The target is a cupin domain-containing protein, possibly a single domain of it, with this sequence: MAAIGNPLSKTTATPNVNAVDAREIPELDPQPRDADGHGYVDFLASDKLSVGLAVWPRGATDHQRPHSEDEVYYVIEGRGTIRVADEDRLVQPGSLIFVGAGVEHRFHDIEDDLRVLVFWAPPHATRS

The starting design is a 64-residue minibinder: MSFQERLLQKAKEALKENPGDEFLQFLINNHEKAMKEGDEQHILLLAIALIIMIGELELAKAAQ

The site is a largely hydrophobic patch of the target's strands, including V72, Y74, L96, F98, F119 and A121, along with the acidic D70 and the loop residues K48, L49 and P122. The binder lays its third helix across this patch, and its second helix adds two phenylalanines near target F98. All structures and binding effects here are computed, not measured. Each step makes one or more substitutions in the best design so far, called the parent, and is compared with it.

What does F26I do to the binder's second helix, where F26 rests against target F98? The variant is predicted to bind far more weakly, and it cannot be placed on the target with confidence. Isoleucine is still hydrophobic, but its branched shape is probably a poor replacement for one aromatic ring meeting another.

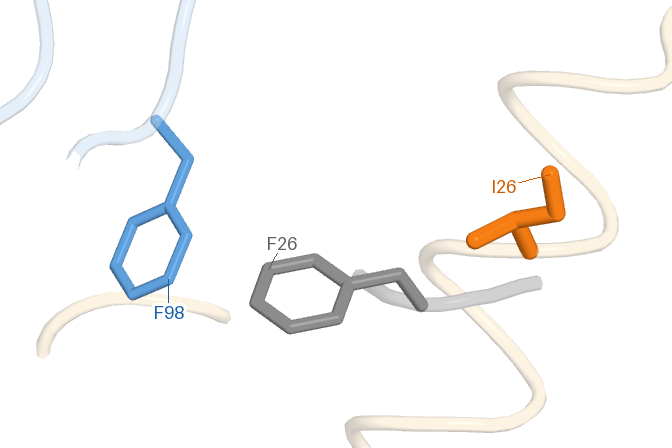
F26I beside target F98, with the old side chain in gray, the new one in orange and target residues in blue. Only one of the repeated predictions is pictured each time, with dashes for its possible hydrogen bonds; the text goes by what most predictions agree on, which may be fewer bonds.

How about Q41S, at a glutamine that hydrogen-bonds to the backbone of target D47 and lies against K48 and P122? Predicted affinity increases greatly, and this variant becomes the parent. The serine hydrogen-bonds to the backbone of target K48 instead. A short polar side chain may let this end of the third helix settle more comfortably against the loop.

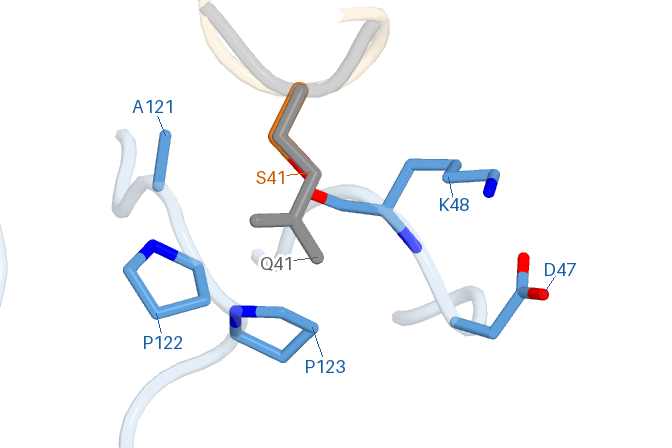
Q41S with target D47, K48, A121, P122 and P123.

What happens when L44W puts a large ring in place of a leucine that touches target K48? The substitution is computed to be unfavorable. The tryptophan only grazes target L49, so its extra surface seems to find little use at this edge of the site.

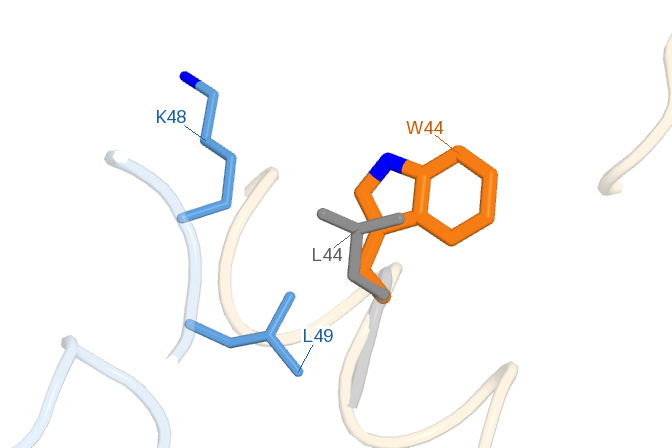
L44W with target K48 and L49.

What comes of pairing F26N with E56S? In the parent, F26 meets target F98, while E56 hydrogen-bonds to target Y74 and contacts both it and G94. The pair is predicted to impair binding severely, and no reliable pose emerges. Losing the ring and shortening the glutamate could each matter, but this step cannot separate them.

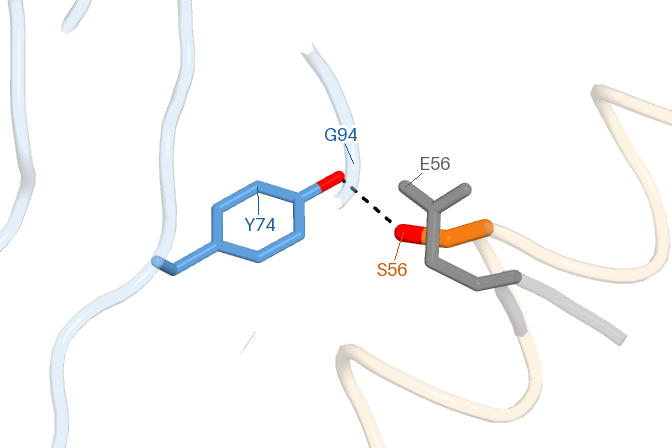
E56S with target Y74 and G94.

How does S41E fare, replacing the serine that bonds to the backbone of target K48? Predicted affinity decreases sharply. The glutamate lies against target K48 and P122 without that hydrogen bond. Binder E40 also loses its packing against K48, and binder H42 its contact with target A121. Since glutamine and glutamate both trail serine, a long side chain probably fits poorly here, even with a charge opposite to the nearby lysine's.

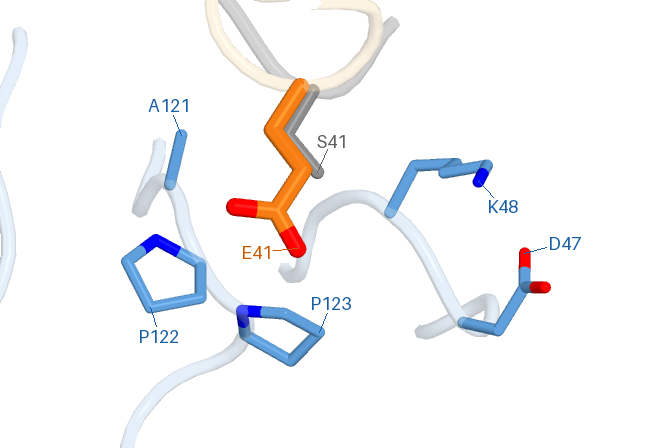
S41E with target D47, K48, A121, P122 and P123.

Does length matter in E40D, which shortens a glutamate that packs against target K48 and forms a salt bridge with it? Predicted affinity is essentially unchanged, and the parent keeps E40. The aspartate still touches the lysine but makes no salt bridge, suggesting that this charge pair contributes little.

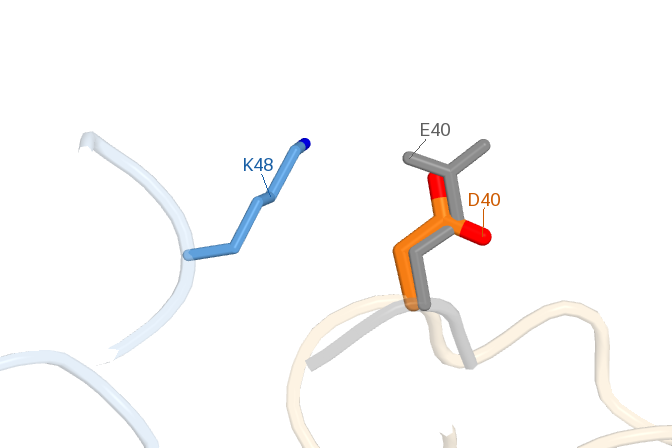
E40D beside target K48.

What is the effect of I52A, at an isoleucine nestled among target Y74, L96 and F119? The variant is predicted to bind much worse. Alanine keeps contact with Y74 and L96 but cannot reach F119, and binder M53 loses its hold on target L96. The small side chain likely leaves a hollow in the hydrophobic interface.

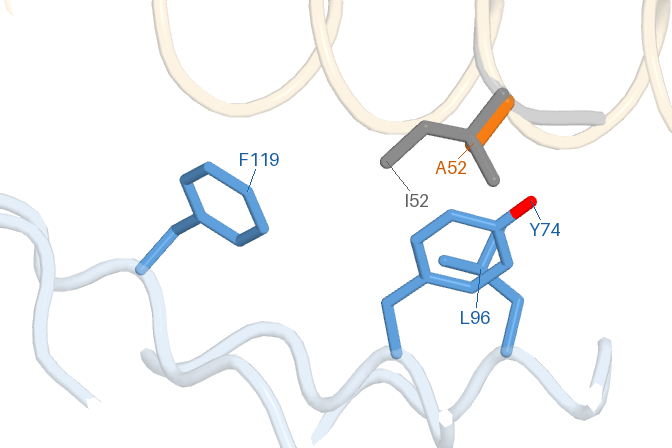
I52A with target Y74, L96 and F119.

And I52V, which takes just one carbon from the side chain touching those three target residues? It is predicted to bind more weakly, though the loss is smaller than with alanine. Valine also meets Y74 and L96 and misses F119. The order of isoleucine, valine and alanine suggests that filling this space all the way to F119 counts.

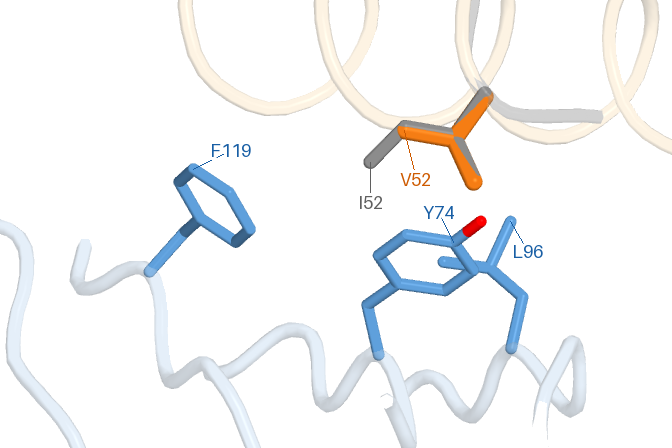
I52V with target Y74, L96 and F119.

What follows from A49V, which enlarges an alanine facing target V72? This is computed to be strongly unfavorable. Valine touches both V72 and L96, and binder L44 picks up target L49. However, binder L45 loses target L49 and D70, and binder I48 also loses L49. The added bulk probably shifts the helix, so a contact gained locally comes at the neighbors' expense.

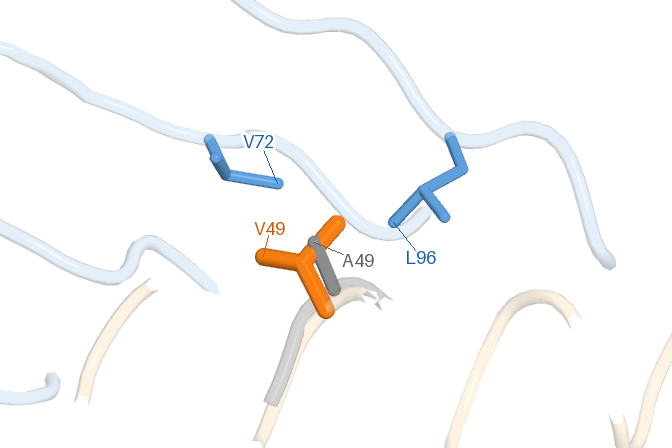
A49V with target V72 and L96.

How does the interface respond to L45Y, at a leucine surrounded by target L49, D70, V72, F119 and A121? Predicted affinity decreases greatly, and the binder's placement becomes uncertain. Such an enclosed spot probably lacks room for a rigid ring tipped with a polar hydroxyl.

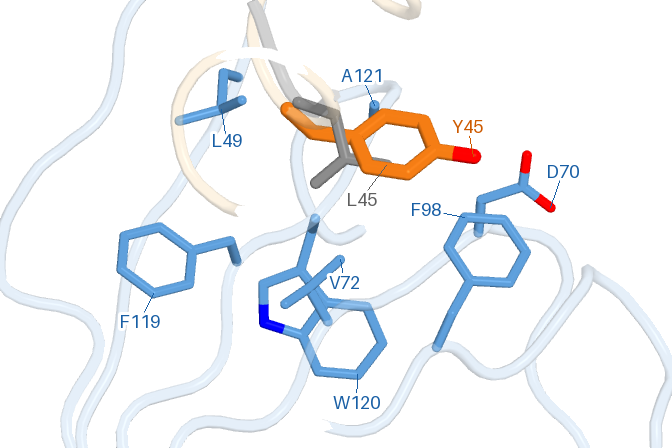
L45Y, laid onto the parent's pose, with target L49, D70, V72, F98, F119, W120 and A121.

What about F26Q together with I52F, changing both the ring on target F98 and the isoleucine among target Y74, L96 and F119? The variant is predicted to bind far worse, with no dependable pose to inspect. Glutamine gives up aromatic packing and phenylalanine may crowd its neighbors, but neither substitution can be assigned the loss alone.

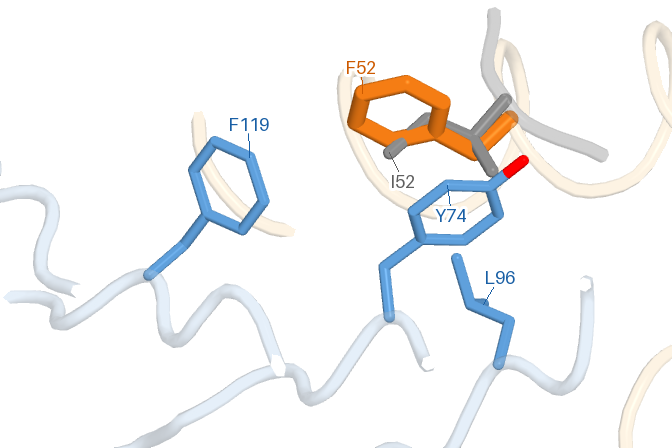
I52F with target Y74, L96 and F119.

Where does A49L lead, putting a longer, more flexible side chain in place of the alanine on target V72? It is predicted to impair binding heavily, and no convincing bound arrangement is found. Taken with the valine result, this suggests that the helix runs too close to the strands here to accept much more than a methyl group.

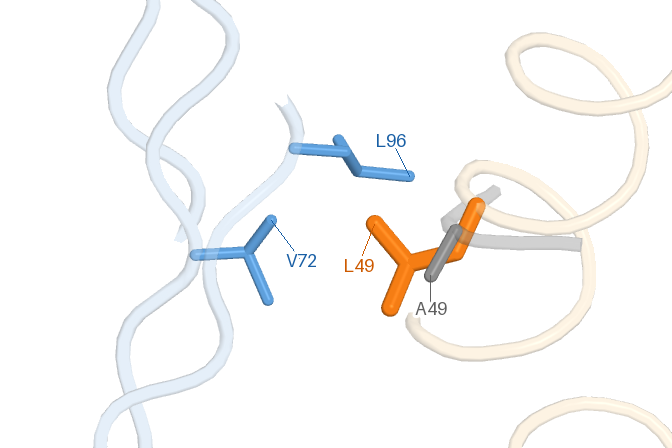
A49L with target V72 and L96.

What do F23A and L44Y do together? Binder F23 covers target L96, I97 and F98, while L44 touches target K48. The combination is computed to be highly unfavorable. The alanine makes no lasting contact, the tyrosine stays against K48, and binder L45 loses target L49. Removing the F23 ring is a plausible cause, although the tyrosine may share the responsibility.

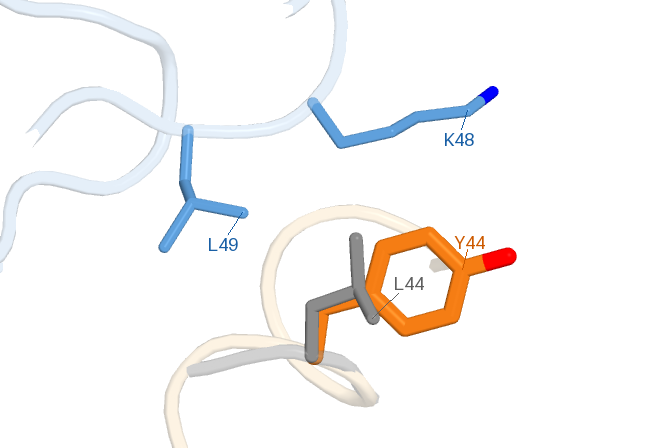
L44Y with target K48 and L49.

How much does shape count in L45I, which swaps in an isomer of the leucine contacting target L49, D70, V72, F119 and A121? The variant is predicted to bind much more weakly. Isoleucine keeps V72, F119 and A121 but trades L49 and D70 for target E71 and W120. With tyrosine also disfavored, this position appears to need leucine's particular shape as well as its hydrophobicity.

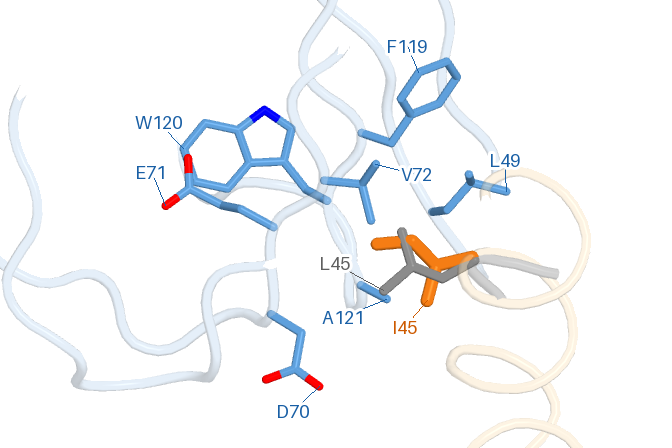
L45I with target L49, D70, E71, V72, F119, W120 and A121.

What does L59K bring, late in the third helix, where the leucine has no consistent contact with the target? It is predicted to improve binding, and K59 joins S41 in the parent. The lysine only brushes target Y74, so the contacts do not explain the gain. A charged side chain may simply suit this peripheral position better than a greasy one.

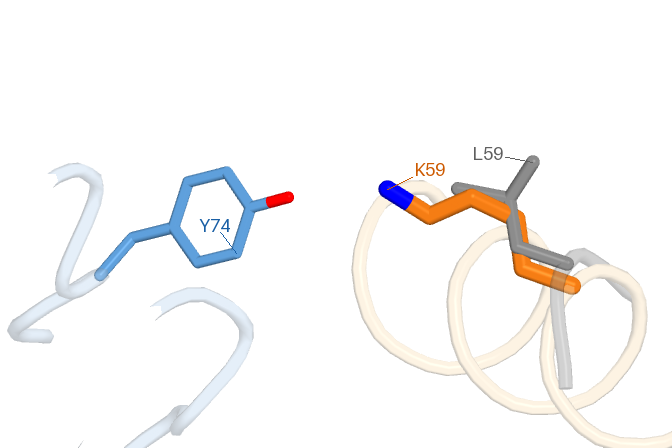
L59K beside target Y74.

How does F26L compare with the phenylalanine that rests on target F98? Predicted affinity decreases. Leucine makes only glancing contact with F98. The penalty is milder than the one isoleucine brought in an earlier parent, but both suggest that an aliphatic side chain does not match the ring's reach and flat face.

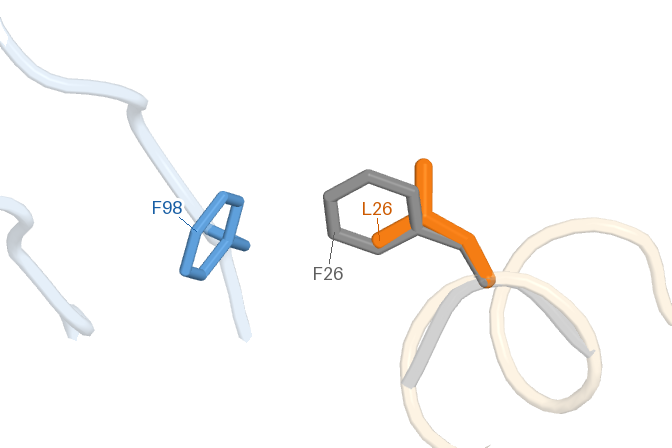
F26L beside target F98, with the parent laid onto the new pose.

What is the result of I48K, at a binder isoleucine lying against target L49 and F119? The variant is predicted to bind far worse, and its position on the target is unresolved. Lysine here would probably bury a charge against hydrophobic side chains, giving up water with no partner to compensate.

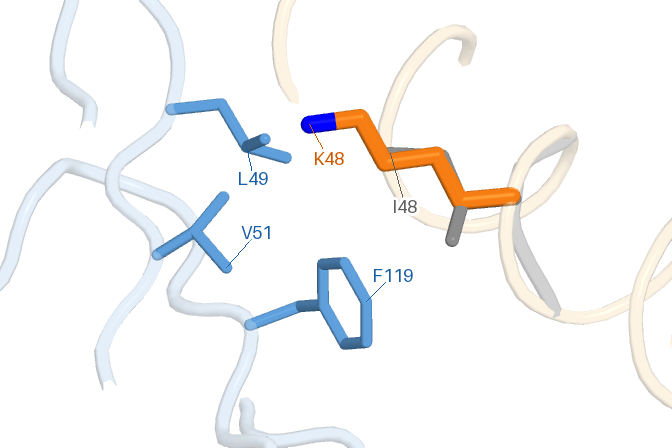
I48K, laid onto the parent's pose, with target L49, V51 and F119.

What happens when N30R accompanies M53Y? Binder N30, in the second helix, has no stable contact with the target, and M53 touches target L96. The variant is predicted to bind more tightly and becomes the parent. The arginine forms a salt bridge with target D70 and lies against F98, while the tyrosine keeps the contact with L96. The arginine's new interactions offer a likely explanation, but neither substitution is tested alone, so the gain belongs to the pair.

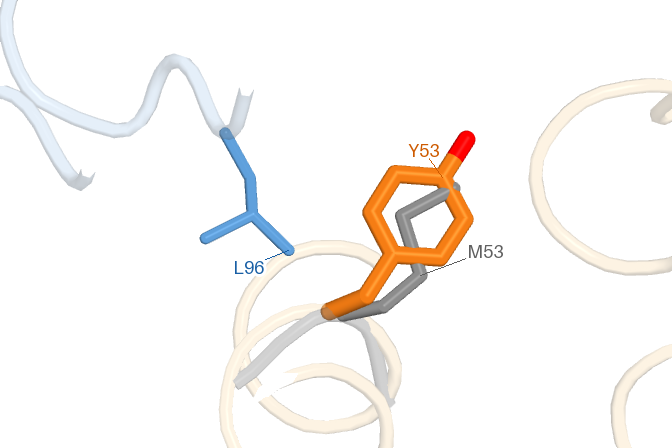
M53Y beside target L96.

The best design of the series carries N30R, Q41S, M53Y and L59K. It has a confidently modelled interface and is predicted to bind far better than the start. Its sequence is: MSFQERLLQKAKEALKENPGDEFLQFLINRHEKAMKEGDESHILLLAIALIIYIGELEKAKAAQ

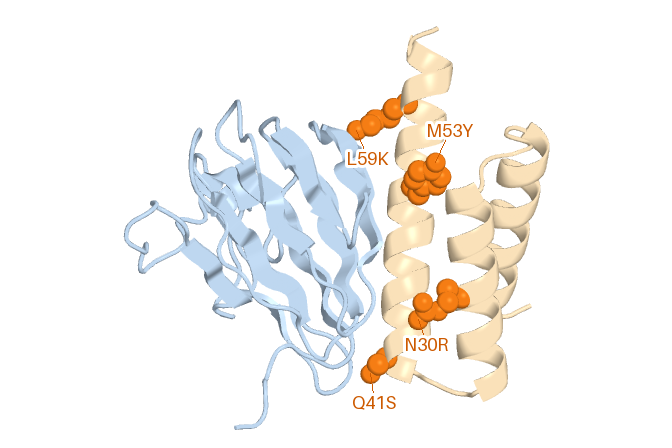
The whole final complex, with the target in pale blue, the binder in pale orange and the side chains that differ from the start as orange spheres.

For this target, the predictions favor a closely fitted hydrophobic face on the binder's third helix. That means leucine at 45 among target L49, V72, F119 and A121, isoleucine at 48 against L49 and F119, a small alanine at 49 over V72, and isoleucine at 52 spanning Y74, L96 and F119. On the second helix, they favor phenylalanine at 26 against target F98, and probably at 23 too, though that position is changed only in a pair.

Around this core, the predictions favor a short hydrogen-bonding serine at binder position 41, lysine at 59, and arginine at 30 together with tyrosine at 53. Either acidic residue serves at 40. The best design also keeps hydrogen bonds from H42 to target D70 and from E56 to target Y74, whose separate worth is untested. The binder changes to avoid, on these predictions, are extra bulk at 49, a different shape at 45, a shorter side chain at 52, lysine at 48, tryptophan at 44, a long side chain at 41 and loss of the ring at 26.